# Mutating a minibinder against Carboxydothermus MinC

The target was the probable septum site-determining protein MinC from Carboxydothermus, possibly a single domain of it. The binding site combined hydrophobic side chains on several strands with neighbouring loops and some charged residues.

Target sequence: MPEPVQIKGTPKGLLVMLNSQDFALLKASLIEKMEKAKGFFKGAKYTIMYNDDISLTNAEKEELEAICNRYGLIAESFSLPMSKTGELLKNIATSLETVEGEECEIVLKNFRSGQTYFSNKSLLILGDVNPGAEIISHGNIIVWGSLRGIAHAGYPNNEKAQVIAINLVPAQIRIGKFVTRAQENPGNRPYPEKARVEDGQVIIEKY

Starting binder, 76 residues: SNSNEYKVSSLELEDEVIVLVNGEQYVIPKEEFEEEVKEQKEELEKFSDFFSGLSSEEREALLLLIVVARYKRKKQ

Co-folded model of the target and the binder:
Amino acid sequence: MPEPVQIKGTPKGLLVMLNSQDFALLKASLIEKMEKAKGFFKGAKYTIMYNDDISLTNAEKEELEAICNRYGLIAESFSLPMSKTGELLKNIATSLETVEGEECEIVLKNFRSGQTYFSNKSLLILGDVNPGAEIISHGNIIVWGSLRGIAHAGYPNNEKAQVIAINLVPAQIRIGKFVTRAQENPGNRPYPEKARVEDGQVIIEKY
Amino acid sequence: SNSNEYKVSSLELEDEVIVLVNGEQYVIPKEEFEEEVKEQKEELEKFSDFFSGLSSEEREALLLLIVVARYKRKKQ
Repeated sequence: MPEPVQIKGTPKGLLVMLNSQDFALLKASLIEKMEKAKGFFKGAKYTIMYNDDISLTNAEKEELEAICNRYGLIAESFSLPMSKTGELLKNIATSLETVEGEECEIVLKNFRSGQTYFSNKSLLILGDVNPGAEIISHGNIIVWGSLRGIAHAGYPNNEKAQVIAINLVPAQIRIGKFVTRAQENPGNRPYPEKARVEDGQVIIEKY
Repeated sequence: SNSNEYKVSSLELEDEVIVLVNGEQYVIPKEEFEEEVKEQKEELEKFSDFFSGLSSEEREALLLLIVVARYKRKKQ
């Protein structure tokens, strides 16, 4: 559960985010953060993110602003219209289906040498899989980045699984029980590539 | 925490876009953000068979996550 008030720095100033419907809790949390900062925020510009999911009265909004001003923050209205995308936590986690309707786990991470990641779901990795890292999935593996390490899709025996990457330059690819190794002249190709099993071999083709 | 769950939102400022992912902030220059969105939206459309079950809102959230991932990569 996030803290009732979070304060994040931006190049333009502080963004004060509200994560509770309980105004007393918001106020107490804001005061605590200002006291804990020991004047660090004094003179900083700020804006409070009011959103439709948290219903505050105008008086309550003014009170939060008064607290910020009392600790020396300077109200700064962002002059451009704000774009909101809404909360998608549950919809992405539970409704993202890939090939053949299998659940897909989204992982926002760059993997380094020595790291191994295993999932019984298909994997969408938003990041790089560097040399020495290994990714293992019962289903498909999609790397939205450079796949330079090892990817094992269809673990242990599903030869219909696929490995896809924006830059497919792997140390090794396994699909089910089939294996192929790195190309001799790997390069940064301008298109995504797909590995799949055809006629008992792992083949790599343009996606 | 559950690695399958992402709370994603964005705030458009005058010269920047702030993308929030599970409370973590990514400040991206607006021109760079718009260019990356256009590029990654085209890429994402190529993969429509993999993501056919997503609503338009889910696709936008996924697009924001991809843009953040690309931005982080460029900063390495």

Every structure and outcome described here was computed, and none was measured. Each mutation was made in the binder, on the best design so far, and judged against that design.

## 1. I66F

I66F came out far behind in the prediction. On the binder's second helix, Ile66 had rested against target Leu126 and Trp144. Phenylalanine reached the same partners, but the pose shifted and binder Phe51 lost target Leu96 and Leu124. The larger, rigid ring probably could not fit without disturbing nearby packing.

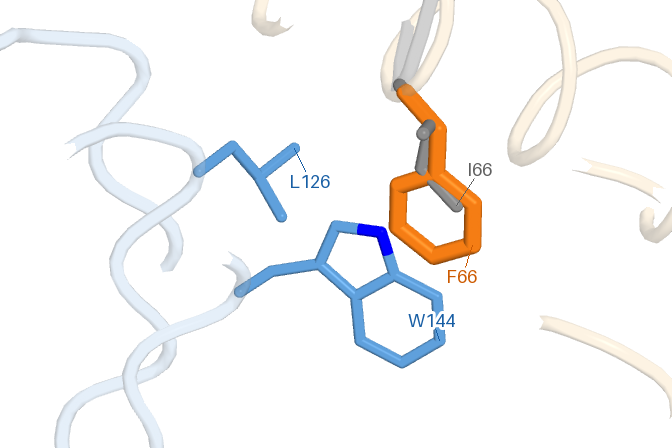
I66F beside target Leu126 and Trp144, with the old binder laid onto the new pose, the old side chain gray, the new one orange and target residues blue. In every panel, a dashed line is a polar contact in that particular model; the text goes by what most predictions agree on, which may be fewer bonds.

## 2. L44F

L44F was predicted to diminish binding. Binder position 44, on the first helix, touched target Trp144 with either side chain, so the ring found no new partner. The binder moved, its Leu54 gaining target Leu88 while its Phe51 again lost target Leu96 and Leu124. Extra bulk here seemed to cost more than it brought.

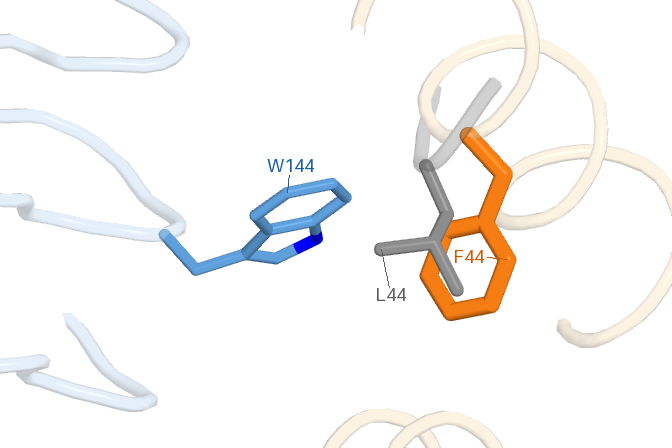
L44F beside target Trp144, with the old binder overlaid on the new pose.

## 3. Y6E

With Y6E, the modelled interaction got much weaker. Tyr6, on the binder's first strand, had paired its backbone with target Leu89, lain against target Ile106 and Leu108, and hydrogen-bonded to their backbones. Glutamate kept none of this and only grazed target Met82 and Thr85 in a shifted pose. A charged group was presumably a poor substitute for a ring on this hydrophobic surface.

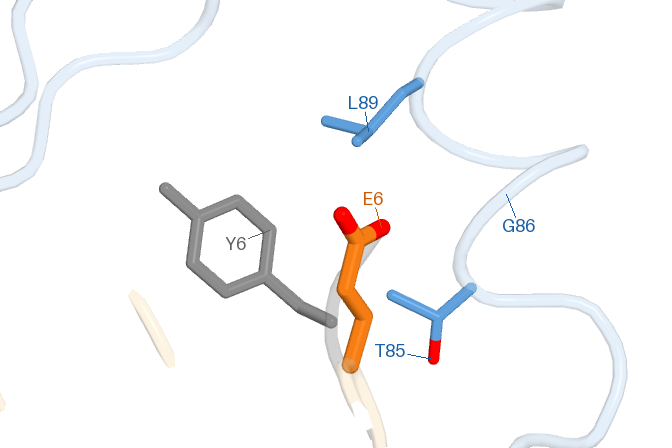
Y6E with target Thr85, Gly86 and Leu89, the old binder overlaid on the new pose.

## 4. L11I

L11I came out ahead in the prediction and was carried forward. On the binder's first strand, Leu11 had touched target Leu15, Met49 and Met82, whereas isoleucine kept only Met49. In the shifted pose, binder Tyr6 paired its backbone with target Ile92, and binder Glu5 met target Asn91. The local contacts did not explain the gain, although β-branched residues such as isoleucine generally suit strands.

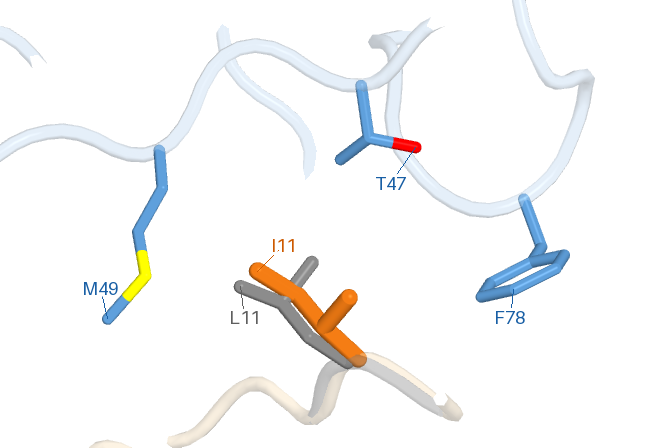
L11I with target Thr47, Met49 and Phe78, the old binder overlaid on the new pose.

## 5. S52A

S52A left predicted binding about the same and was not kept. This binder loop position only brushed target Val99 as either serine or alanine, suggesting that the hydroxyl contributed little.

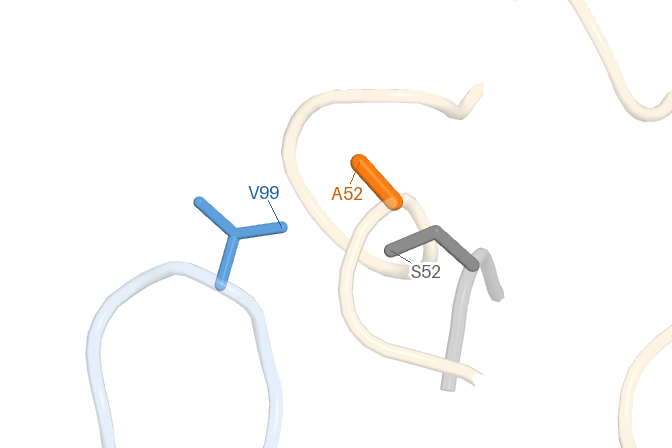
S52A near target Val99.

## 6. I66H

I66H was predicted to diminish binding sharply. Histidine preserved the contacts with target Leu126 and Trp144 and added a hydrogen bond to the Trp144 backbone. However, the pose moved, and binder Asn4 and Tyr6 lost their backbone pairing with target Thr94 and Ile92. Together with I66F, this suggested that a flat ring, polar or not, fitted here less well than isoleucine.

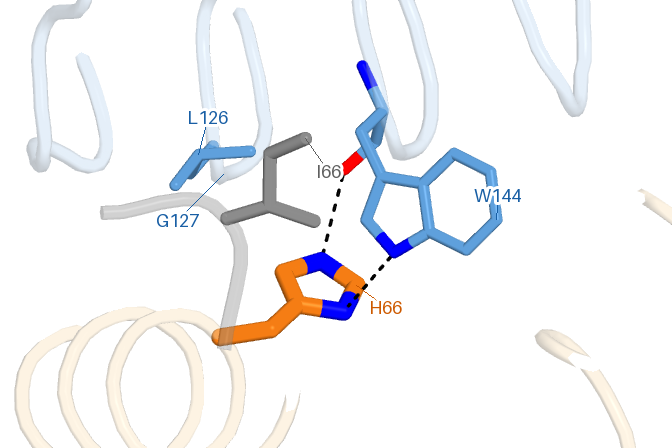
I66H with target Leu126, Gly127 and Trp144.

## 7. F47Y

The F47Y mutant fell far behind in the prediction. Phe47, on the binder's first helix, had sat among target Trp144, Ile164, Ile166, Pro192 and Tyr207. Tyrosine kept these neighbours, but the binder shifted and lost its backbone pairing with target Thr94 and Ile92. The added hydroxyl gained no hydrogen bond to the target and may have been hard to accommodate in this largely nonpolar pocket.

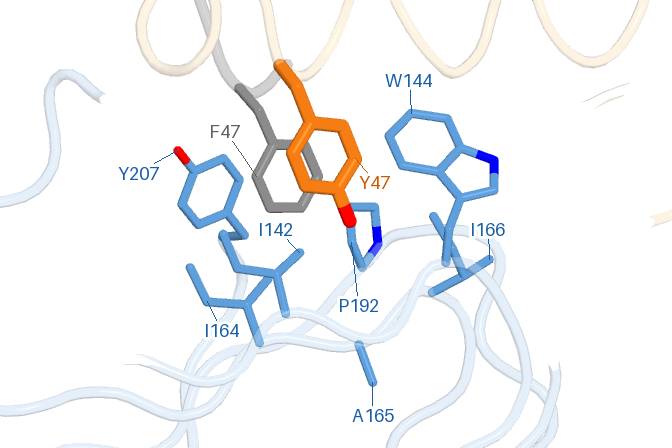
F47Y among target Ile142, Trp144, Ile164, Ile166, Pro192 and Tyr207.

## 8. Y6F

Y6F made the modelled interaction weaker. Without the hydroxyl, binder residue 6 lost its hydrogen bonds to the backbones of target Ile106 and Leu108. The ring still touched Ile106, but the binder took a different pose, with Phe6 pairing to target Leu80 instead of Ile92. The cost of the missing bonds could not be separated from that of the rearrangement.

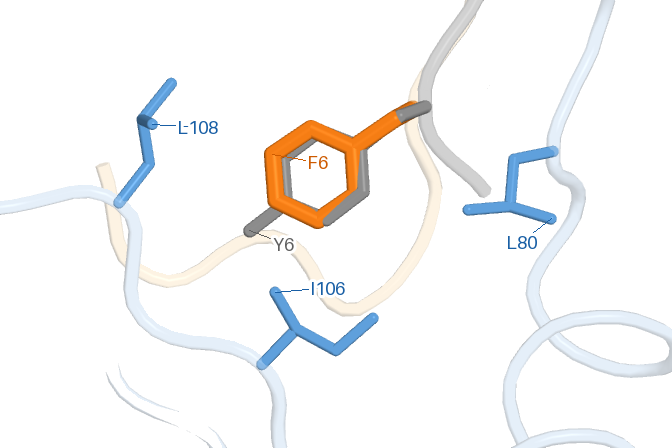
Y6F with target Leu80, Ile106 and Leu108, the old binder overlaid on the new pose.

## 9. F50D

Predicted binding diminished greatly with F50D. Phe50, on the binder's first helix, had leaned on target Thr98 and Ile142. In a different pose, aspartate lay by target Asn91, Ile92 and Tyr207 and hydrogen-bonded to that tyrosine. The bond apparently could not repay swapping a broad hydrophobic face for a small, charged group that prefers water.

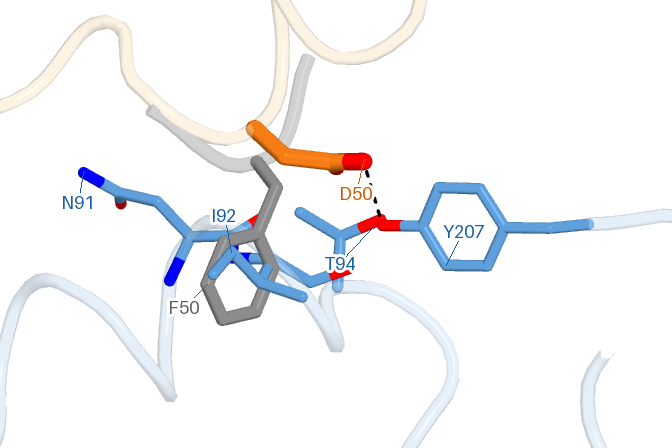
F50D with target Asn91, Ile92, Thr94 and Tyr207, the old binder overlaid on the new pose.

## 10. E43Y

E43Y was predicted to boost binding, and it joined L11I in the best design so far. Glu43, on the binder's first helix, had touched only target Trp144, while tyrosine also reached target Ile166 and Pro192. An aromatic ring plausibly covered this nonpolar patch better than a carboxylate. The pose shifted too, with the backbone of binder Asn4 moving from target Thr94 to Lys90, so the gain may not have been wholly local.

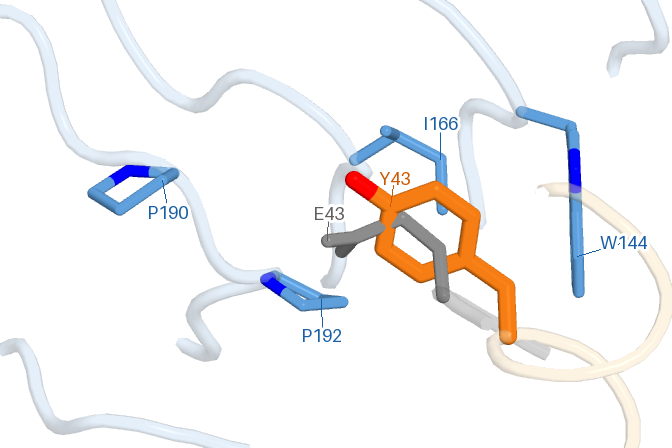
E43Y with target Trp144, Ile166, Pro190 and Pro192.

## 11. K46R

K46R came out behind in the prediction. Lysine and arginine both met target Pro192 from the binder's first helix, and the charge was unchanged. Binder Glu5 lost its packing against target Glu87, but the contacts offered no clear explanation.

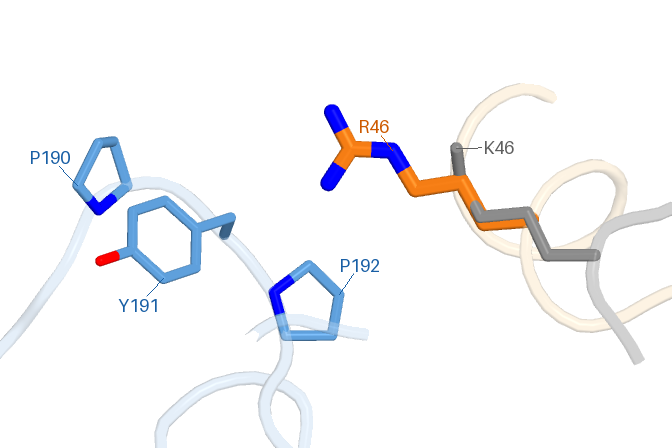
K46R beside target Pro190, Tyr191 and Pro192.

## 12. N4W

The modelled interaction became far weaker with N4W. Asn4, in the binder's N-terminal loop, had shared a backbone hydrogen bond with target Lys90. Tryptophan lay against target Gly86 instead, and binder Ser3 also lost its bond to target Lys90. The bulky ring probably pulled this segment out of alignment.

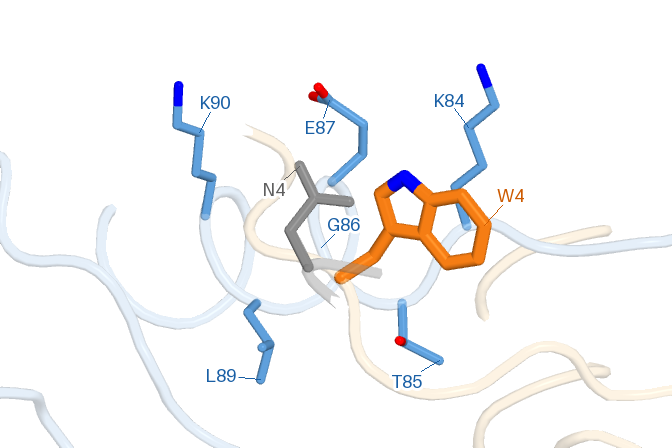
N4W with target Lys84, Thr85, Gly86, Glu87, Leu89 and Lys90.

## 13. Y6F

Y6F, now on the design carrying E43Y, came out about level in the prediction and was not kept. Binder Phe6 retained the backbone pairing with target Leu88 and the packing against target Lys90, Ile106 and Leu108, losing only the hydrogen bonds to the last two. Unlike in mutant 8, the pose held. The hydroxyl therefore seemed dispensable when the ring and strand stayed in place.

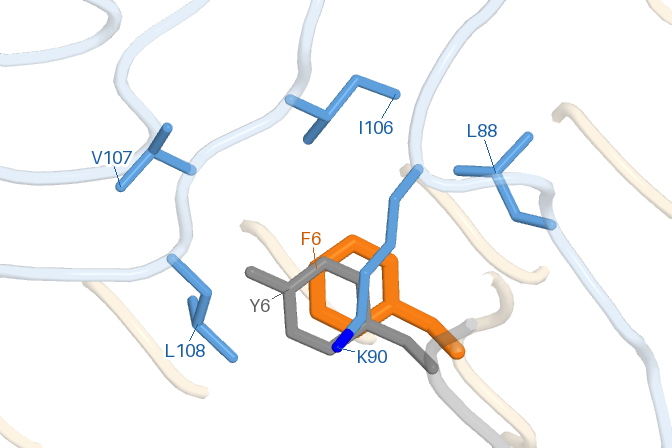
Y6F with target Leu88, Lys90, Ile106, Val107 and Leu108.

## 14. F47Y

F47Y, repeated with E43Y present, again came out far behind in the prediction. Binder Phe47 had nestled among target Trp144, Ile164, Pro192 and Tyr207, but the mutant could not be placed reliably, so its contacts were unknown. The result was consistent with a pocket intolerant of the hydroxyl.

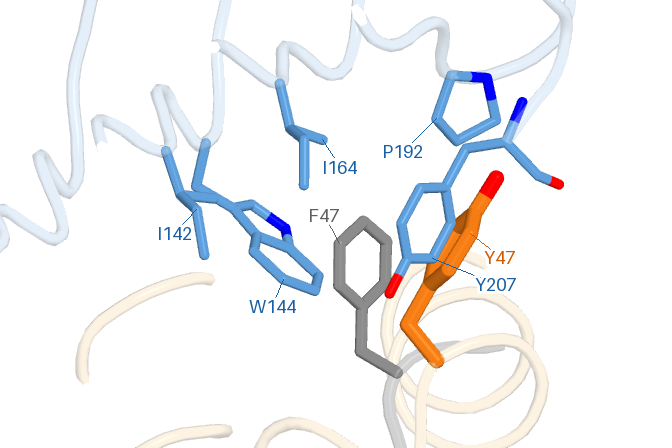
F47Y laid onto the earlier design's pose, with target Ile142, Trp144, Ile164, Pro192 and Tyr207.

## 15. S9Y

S9Y weakened the modelled interaction. On the binder's first strand, Ser9 had touched target Thr85, whereas tyrosine reached target Glu87, Leu88 and Leu89. The strand pairing slid, with binder Asn4 and Tyr6 returning to target Thr94 and Ile92. The larger side chain may have gained its contacts at the price of a less favourable alignment.

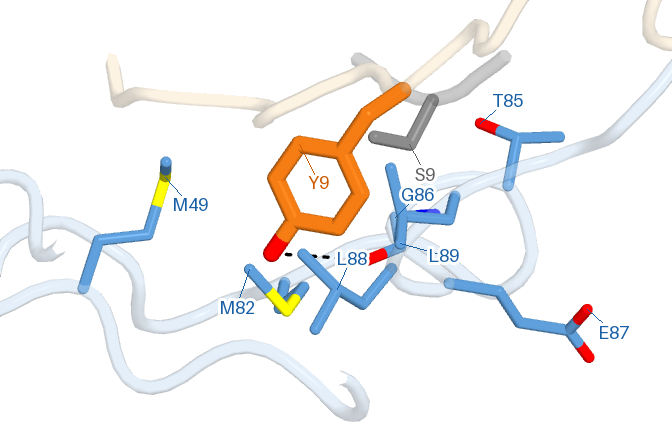
S9Y with target Met49, Met82 and Thr85 through Leu89.

## 16. L64M

L64M made little difference to predicted binding, and leucine was retained. Leu64, on the binder's second helix, had rested against target Lys84, while methionine found no consistent partner. That contact apparently mattered little.

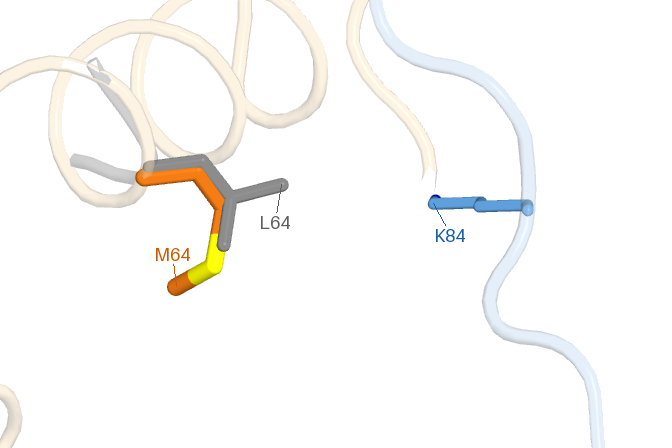
L64M near target Lys84.

## 17. V21W

V21W was predicted to diminish binding severely. Val21, on the binder's second strand, had only skimmed target Leu108. Tryptophan made fuller contact with it, but the pose shifted and binder Ser3 and Asn4 lost their hydrogen bonds to target Lys90. The large ring may have acted as a wedge.

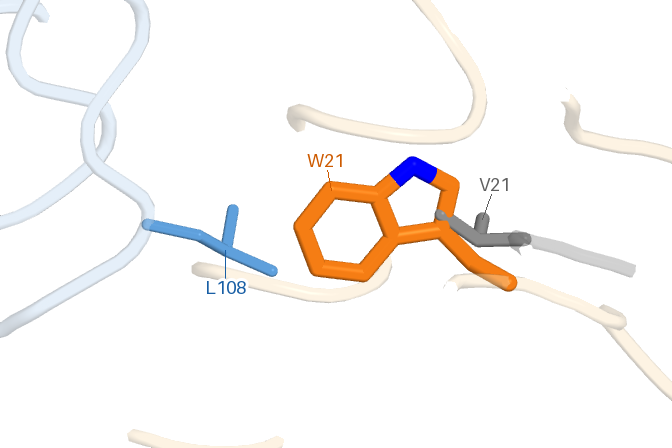
V21W beside target Leu108.

## 18. F47A

F47A left the modelled interaction much weaker. Alanine made no lasting contact where binder Phe47 had met target Trp144, Ile164, Pro192 and Tyr207. The pose also moved, with binder Asn4 and Tyr6 pairing to target Met82 and Leu80. A methyl group was presumably too small to fill the pocket and anchor the helix.

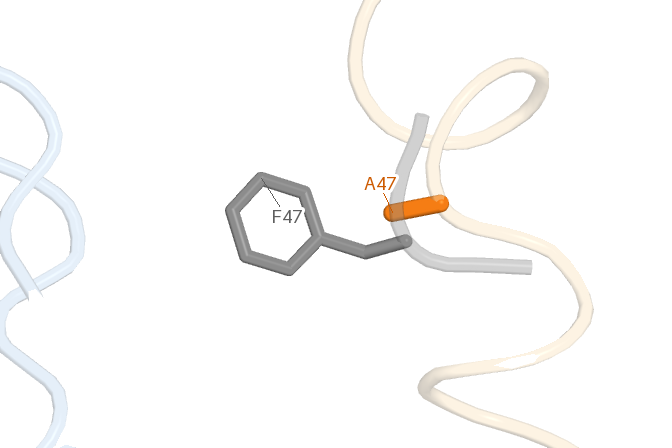
F47A with the old binder overlaid on the new pose and no target residue close enough to draw.

## The final design

The best design overall carried L11I and E43Y. It came out far ahead of the starting binder in the prediction, with a confidently modelled interface.

Final sequence: SNSNEYKVSSIELEDEVIVLVNGEQYVIPKEEFEEEVKEQKEYLEKFSDFFSGLSSEEREALLLLIVVARYKRKKQ

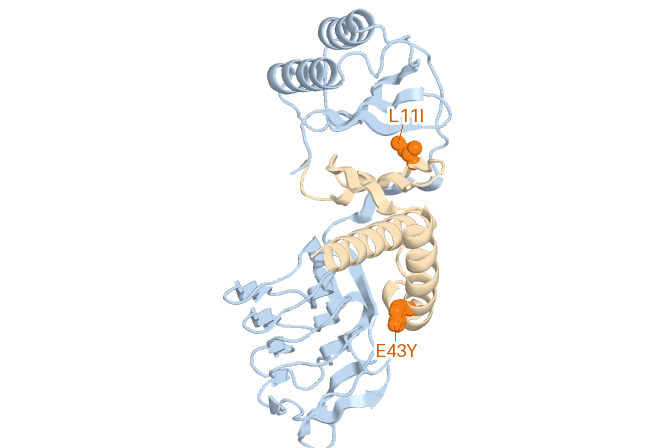
The final complex, with the target pale blue, the binder pale orange and the L11I and E43Y side chains as orange spheres.

## What this target wanted from a binder

The predictions favoured a hydrophobic helical face around target Trp144. Binder Phe47 appeared central, since both alanine and tyrosine fared far worse. Tyrosine beat glutamate at binder position 43, extending the covered patch to target Ile166 and Pro192, and phenylalanine far outperformed aspartate at 50. At binder positions 44 and 66, aliphatic leucine and isoleucine were preferred to the rings tried.

They also favoured a first strand paired with the target backbone, in the final design along target Ser83 to Lys90. This suited an aromatic ring at binder position 6, against target Ile106 and Leu108, and isoleucine at 11. Salt bridges from binder Glu60 to target Lys84 and from binder Arg73 to target Asp128 were modelled but never tested by mutation.

The predictions argued against acidic residues at binder positions 6 and 50, large aromatics at 4, 9 and 21, and arginine at 46. A new local contact often came with lost packing or strand pairing elsewhere, so it was a poor guide on its own to predicted binding.